# Mutational analysis of a minibinder against a *Terrisporobacter* J domain-containing protein

The target was a J domain-containing protein from *Terrisporobacter*.

Target sequence: MKNIFRELNIKEDFSEEEVKESYFNLIKKYYDELNVDDSVFFLAQKRIDRVNEAFEIISSIKDFDYLESKYDVLYTICEEYKKKKNYKKALLISDELIDFIPIFPDSYLLKADILVELNEHEEAIRYFEIAEEMEEEVKKDQYIQYLKAQSQIEVKKYEDAIKTLTNITKLYGDNPFFFFDMACCYEELGNEKMYKYYCAKRDKYWKDHGND

Starting minibinder: RKFDFDDRDDFDLFLFKAFFKRFKKKFEETKNKEDREEFEEMEEEFEDLLKGLQDKGDDGDDPDYEQFWEDLFELMNRMFDFFQRVKDDDRDDD

Predicted complex (target, then binder):
Amino acid sequence: MKNIFRELNIKEDFSEEEVKESYFNLIKKYYDELNVDDSVFFLAQKRIDRVNEAFEIISSIKDFDYLESKYDVLYTICEEYKKKKNYKKALLISDELIDFIPIFPDSYLLKADILVELNEHEEAIRYFEIAEEMEEEVKKDQYIQYLKAQSQIEVKKYEDAIKTLTNITKLYGDNPFFFFDMACCYEELGNEKMYKYYCAKRDKYWKDHGND
Amino acid sequence: RKFDFDDRDDFDLFLFKAFFKRFKKKFEETKNKEDREEFEEMEEEFEDLLKGLQDKGDDGDDPDYEQFWEDLFELMNRMFDFFQRVKDDDRDDD
Repeated sequence: MKNIFRELNIKEDFSEEEVKESYFNLIKKYYDELNVDDSVFFLAQKRIDRVNEAFEIISSIKDFDYLESKYDVLYTICEEYKKKKNYKKALLISDELIDFIPIFPDSYLLKADILVELNEHEEAIRYFEIAEEMEEEVKKDQYIQYLKAQSQIEVKKYEDAIKTLTNITKLYGDNPFFFFDMACCYEELGNEKMYKYYCAKRDKYWKDHGND
Repeated sequence: RKFDFDDRDDFDLFLFKAFFKRFKKKFEETKNKEDREEFEEMEEEFEDLLKGLQDKGDDGDDPDYEQFWEDLFELMNRMFDFFQRVKDDDRDDD
């Protein structure tokens, strides 16, 4: 018990914000030091485990939301690694988020996005679909659905991609990027009529809106 | 949610970034040097537009968002025309 203040680099007279900030800094430091491909991986993981245990204990003593706080910290660090293009660490943390709270669709969407960055499109689609089964609002999110459609195109699931793009066009209105992609899909399917139709819709959209 | 795009303009920018990222590998590996160079020019122009959005004038005025979006839409038209032309050239090899 007394060592938990030392593990979190805080004084006994701490605030919730001080604990969360120290937790963030320590976890980030140890993930930065972690070498996923190295034999010292176990040692860095032990340091992370000790900080996590201390944070859980202090959260319990002070009755603040351990689950939400740890999740938000790990999610933020995962996003930072994704921005730096450190996809190995980003994937590691996204898997930790899934293991930590497996009923949050956000973790599966985060992993799907990282897989898109890695060009692992078949697996990205699987994680998008897991999240969709957990929460129907995922199917209505234009950012997520566009990424899913891109992955479907990359794995030559052109009819699936057309369905995805058509659904978000119904929800959010016409978009020339969607028309461009649907035209490309129809061309690959050998449907020259629909190819020309969506090429024309794209070009008309630019005449009607692009000169504002 | 975790894709915190605040408005429609952020989504359009997201689409541009996703589009360039998707096609970057295709044109880096193509044997047609002229097509690869033209794609790289459009990518450089996109990055210059983004830098202009972050840079304020000497007096610290807000970026000219209307000019930025006009230039971006013009770039998008050029991109669509380029990709259509490249696809037509591939089809004419019959």

All structures and binding outcomes described here were computed, and none was measured experimentally.

## 1. Leu15Trp

Leu15Trp, in the binder's first helix, was predicted to be tolerated, with no clear advantage. Leucine had packed against target Tyr146, Phe177 and Phe178, and the larger indole also reached Gln142 and Tyr143. However, the pose shifted and binder Phe11 lost its hold on those same residues, suggesting that one set of contacts had merely replaced another. The starting design remained the parent.

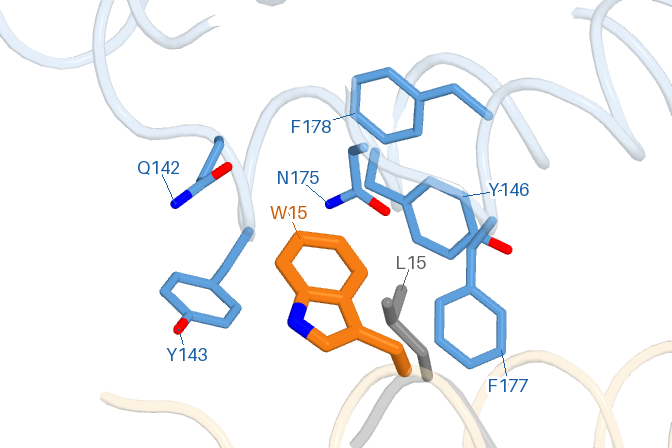
Leu15Trp beside target Gln142, Tyr143, Tyr146, Phe177 and Phe178, with the old side chain gray, the new one orange and target residues blue. Only one of the repeated predictions is pictured each time, with dashes for its possible hydrogen bonds; the text goes by what most predictions agree on, which may be fewer bonds.

## 2. Asp10Leu + Lys87Arg

Predicted affinity was higher with Asp10Leu + Lys87Arg, in helices 1 and 3 respectively. Position 10 only grazed target Tyr143 in either form. Lys87 had formed a salt bridge with target Glu187, whereas arginine bridged both Glu187 and Glu188, packed against Cys184 and hydrogen-bonded to its backbone. The broad guanidinium group plausibly suited this acidic patch, although neither mutation was tested alone. This mutant became the parent.

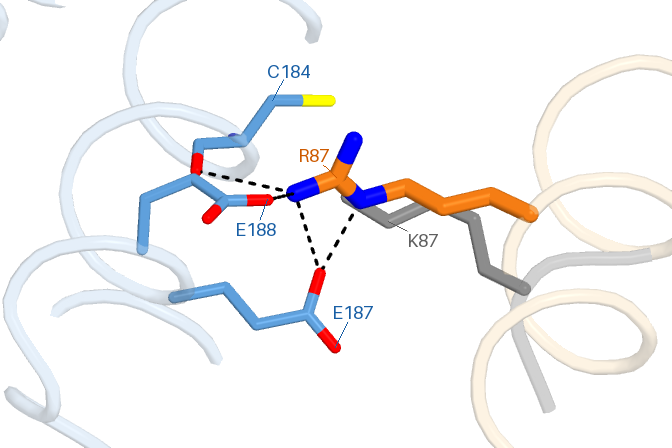
Lys87Arg with target Cys184, Glu187 and Glu188.

## 3. Lys2Phe + Phe3Leu + Lys51Gln

The calculation favored Lys2Phe + Phe3Leu + Lys51Gln, which altered the binder's N-terminal loop and second helix. None of these positions made steady contact with the target in the parent or the mutant, so the contacts did not explain the gain. All three mutations were carried forward.

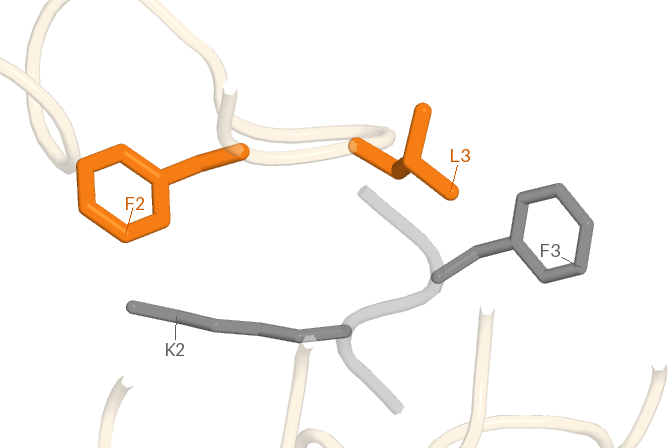
Lys2Phe and Phe3Leu, with the old binder laid onto the new pose and no target residue close enough to be drawn.

## 4. Phe14Ile + Glu74His

Phe14Ile + Glu74His, in helices 1 and 3, was strongly disfavored by the calculation. Phe14 had spanned target Tyr143, Tyr146 and Leu147, but isoleucine reached only Tyr143, and binder Phe11 lost its backbone hydrogen bond to that residue. Position 74 stayed peripheral, exchanging a glancing contact with target Trp206 for one with Gly210. The missing ring was the likelier cause, though it was not isolated. The parent was retained.

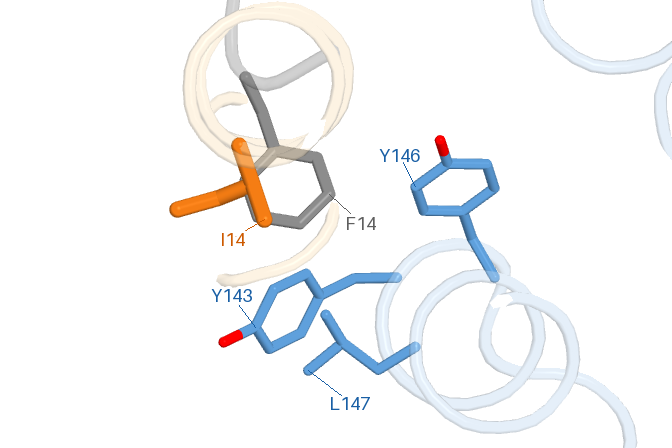
Phe14Ile with target Tyr143, Tyr146 and Leu147.

## 5. Asp12Trp

Asp12Trp, in helix 1, was predicted to improve binding. Aspartate had scarcely reached target Asn175, while tryptophan packed against Asn175, Pro176, Phe177 and Tyr205. A broad indole probably covered this largely nonpolar surface as a short carboxylate could not, outweighing losses elsewhere, such as the hydrogen bond from binder Arg8 to target Tyr205. Binder Gln84 also gained a hydrogen bond to target Arg202. The mutant became the new parent.

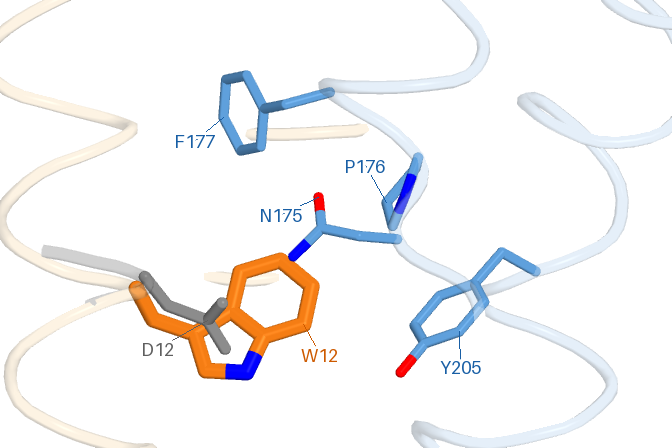
Asp12Trp with target Asn175, Pro176, Phe177 and Tyr205.

## 6. Phe19Thr

With Phe19Thr in helix 1, predicted affinity was lower. Phenylalanine had lain against both Phe177 and Phe180 of the target, and threonine kept only Phe177. The small, polar side chain was presumably unable to span these rings, and the mutation was discarded.

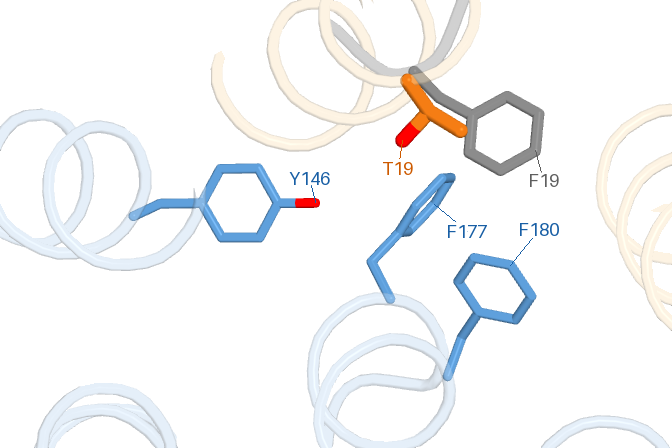
Phe19Thr with target Tyr146, Phe177 and Phe180.

## 7. Phe73Lys

Phe73Lys, in helix 3, left predicted affinity essentially unchanged. Lysine packed against target Trp206 as phenylalanine had, and binder Trp12 now reached that residue too. The methylene chain of lysine can lie along an indole face, which may explain why a ring was dispensable here. The parent kept Phe73.

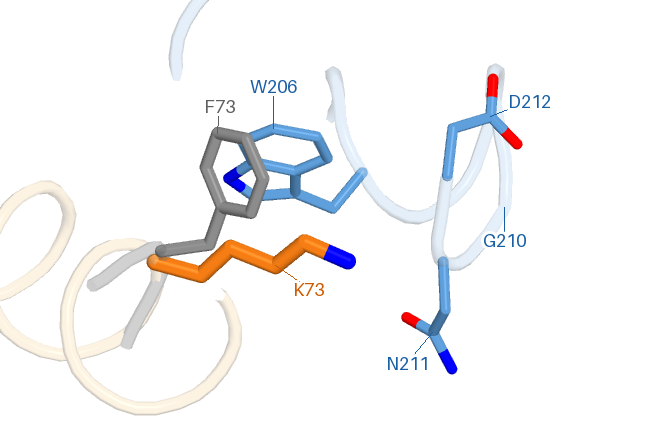
Phe73Lys with target Trp206 and Gly210 to Asp212.

## 8. Phe80Tyr

Phe80Tyr, in helix 3, was predicted to be severely damaging. Phe80 had packed among target Pro176, Phe177, Phe180 and Arg202. Tyrosine kept the other contacts but traded packing on Phe177 for a hydrogen bond to its backbone, and binder Gln84 lost its hydrogen bond to target Arg202. The site may have been too snug for an added hydroxyl, or the new bond may not have repaid the cost of removing that group from water. The mutation was rejected.

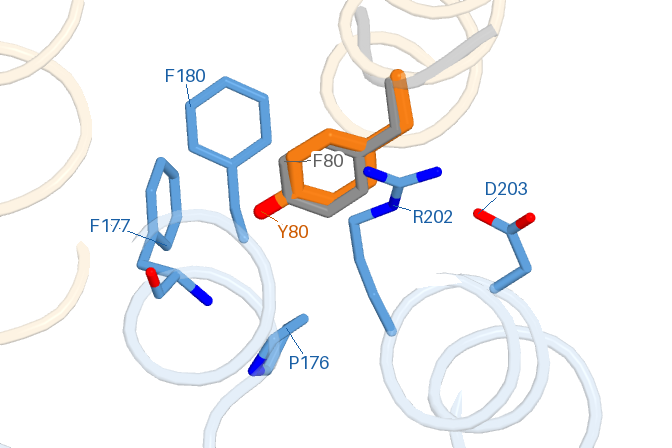
Phe80Tyr with target Pro176, Phe177, Phe180, Arg202 and Asp203.

## 9. Phe14Ala + Leu15Val + Phe19Thr

The helix 1 mutant Phe14Ala + Leu15Val + Phe19Thr was much less likely to bind, by the model. Ala14 lost target Tyr146 and Leu147, Thr19 lost Phe177, and Val15 kept leucine's partners, Tyr146 and Phe177. The pose shifted, drawing binder Trp12 away from target Pro176 and Tyr205. Shrinking these side chains together probably removed too much of the helix's hydrophobic face, despite new contacts made by the N-terminal loop. The parent was unchanged.

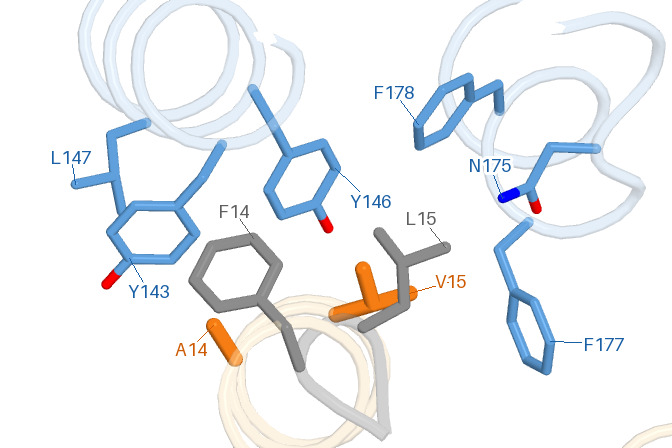
Leu15Val and Phe14Ala with target Tyr143, Tyr146, Leu147, Phe177 and Phe178.

## 10. Asp88Ala

The calculation was indifferent to Asp88Ala, in helix 3. Neither side chain touched the target steadily. Neighboring binder Arg87 gained a salt bridge to target Glu188 and packing on Cys184, while losing packing on Glu187, apparently to no net effect. Asp88 was kept.

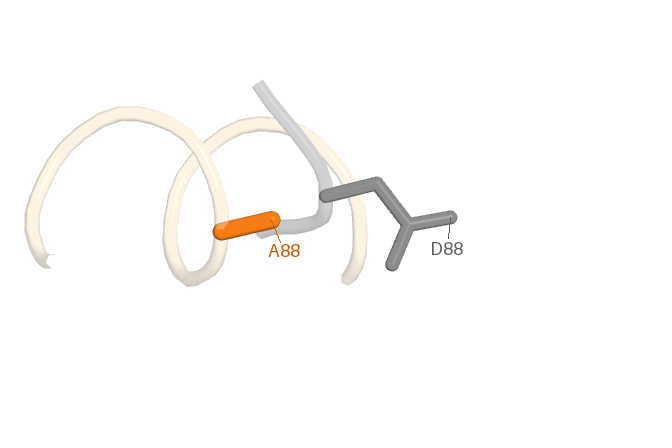
Asp88Ala, with no target residue close enough to be drawn.

## 11. Glu74Ile

Glu74Ile, also in helix 3, was predicted to be neutral. Both side chains merely brushed target Trp206, so the added hydrophobicity probably had little to pack against. This tolerance supported the inference that position 14 had caused the loss in mutant 4, although histidine need not behave like isoleucine. The mutation was not adopted.

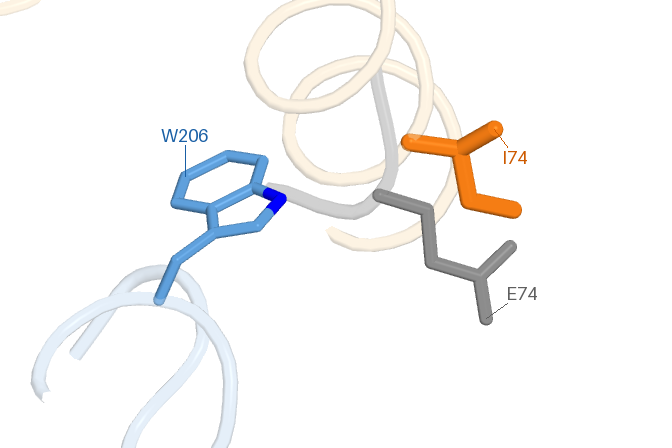
Glu74Ile beside target Trp206.

## 12. Glu66Val

Predicted affinity was about the same after Glu66Val, in helix 3. Neither residue made steady contact with the target, consistent with a position outside the interface. The parent was retained.

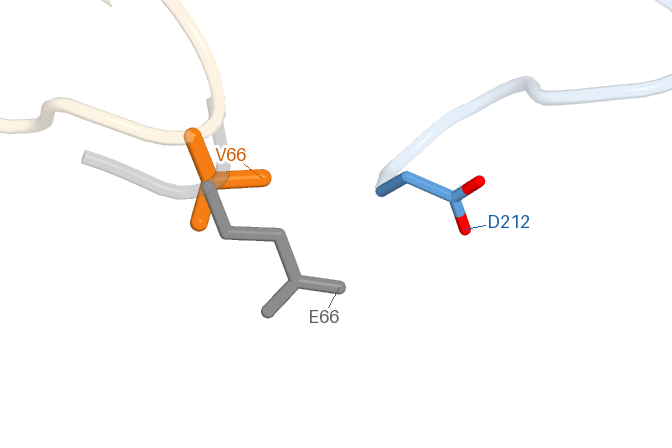
Glu66Val with target Asp212.

## 13. Leu15Val + Phe19Thr + Phe73Lys

Leu15Val + Phe19Thr + Phe73Lys, spanning helices 1 and 3, was predicted to impair binding greatly. Val15 still touched target Tyr146 and Phe177, while Thr19 lost Phe180. Lys73 kept Trp206 and added packing and a hydrogen bond to the backbone of target Asp212. Since Phe19Thr alone had been less damaging and Phe73Lys neutral, the shorter valine may have loosened the packing further, but the combination itself could have been responsible. The mutant was discarded.

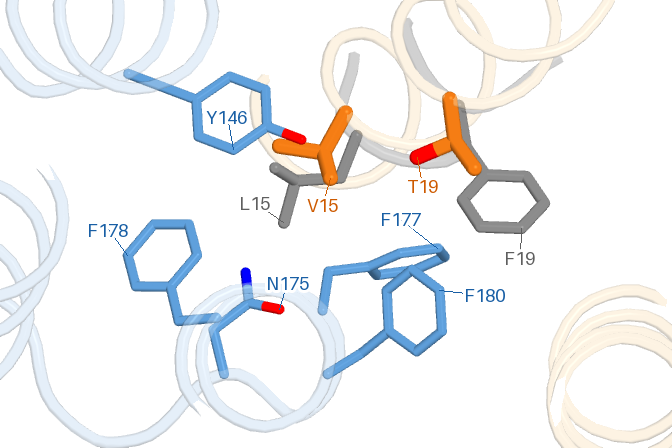
Leu15Val and Phe19Thr with target Tyr146, Phe177, Phe178 and Phe180.

## 14. Glu70Gln

Glu70Gln, in helix 3, made no appreciable difference to predicted binding. Glutamate had no steady partner and glutamine only skimmed target Trp206, suggesting that charge mattered little at this edge. Glu70 stayed in the parent.

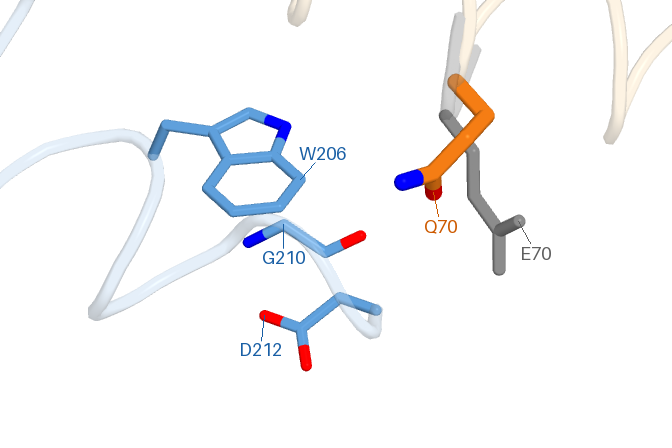
Glu70Gln with target Trp206, Gly210 and Asp212.

## 15. Phe14Ala + Ala18Gly + Glu74Asn

Predicted affinity was far lower for Phe14Ala + Ala18Gly + Glu74Asn, in helices 1 and 3. Ala14 kept target Tyr143 but lost Tyr146 and Leu147. Position 18 remained in marginal contact with target Tyr146 and Gln150, as did position 74 with Trp206. The pose shifted, and binder Phe11 lost both its backbone hydrogen bond to target Tyr143 and its packing on Phe178. Removal of the Phe14 ring was again a plausible cause, although glycine may also have destabilized the helix. None of the mutations was kept.

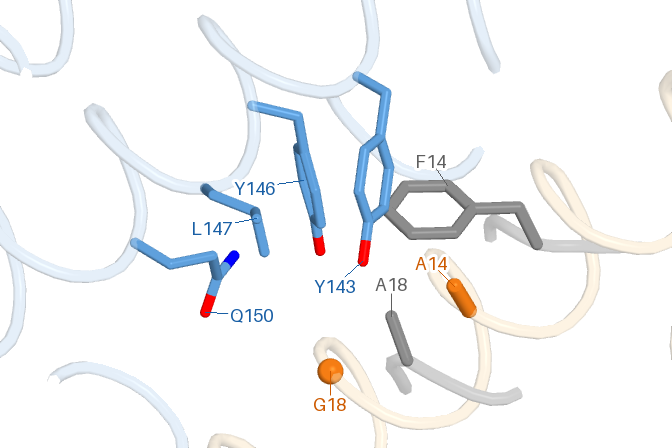
Phe14Ala and Ala18Gly with target Tyr143, Tyr146, Leu147 and Gln150.

## 16. Asp7Glu + Phe19Asn + Arg22Val

The calculation disfavored Asp7Glu + Phe19Asn + Arg22Val, all in helix 1. Position 7 barely reached target Tyr143 in either form. Asn19 kept target Phe177 and hydrogen-bonded to Tyr146 but, like threonine, failed to span both phenylalanines, losing Phe180. Val22 could not replace arginine's salt bridge to target Asp181. Either loss could have contributed, and the parent was retained.

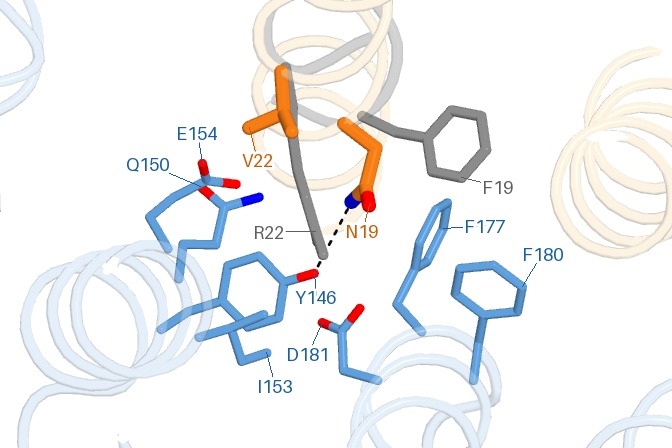
Phe19Asn and Arg22Val with target Tyr146, Gln150, Glu154, Phe177, Phe180 and Asp181.

## The final design and the preferences of the target

The best design was mutant 5, carrying Lys2Phe + Phe3Leu + Asp10Leu + Asp12Trp + Lys51Gln + Lys87Arg. It was strongly favored over the starting design by the calculation, and its interface was predicted with confidence.

Final minibinder: RFLDFDDRDLFWLFLFKAFFKRFKKKFEETKNKEDREEFEEMEEEFEDLLQGLQDKGDDGDDPDYEQFWEDLFELMNRMFDFFQRVRDDDRDDD

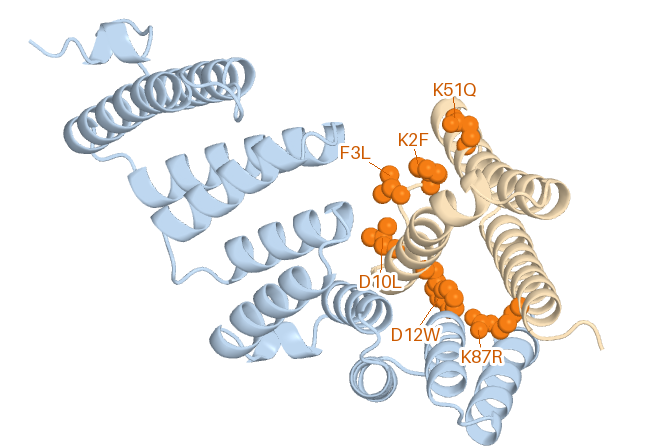
The final complex, with the target pale blue, the binder pale orange and side chains that differ from the start as orange spheres.

The predictions favored large nonpolar side chains on helices 1 and 3, covering the target's aromatic surface. Binder Phe11 and Phe14 covered the region around target Tyr143, while Trp12, Leu15, Phe16, Phe19, Met76, Met79 and Phe80 converged on target Phe177. Single mutations gave the firmest support to tryptophan at position 12 and phenylalanine at positions 19 and 80. The case for Phe14, and for at least leucine's bulk at position 15, rested on combined mutants.

Around this core, the favored design paired basic residues with target carboxylates: Lys21 with Glu117, Arg22 with Asp181, Arg87 with Glu187, and Arg91 with Glu187 and Glu192. The individual value of these pairs was not established. Binder positions 66, 70, 73, 74 and 88 each tolerated a substitution without predicted gain. The changes to avoid, by these predictions, were smaller side chains at position 14, small polar ones at position 19 and an added hydroxyl at position 80, even where a new hydrogen bond formed.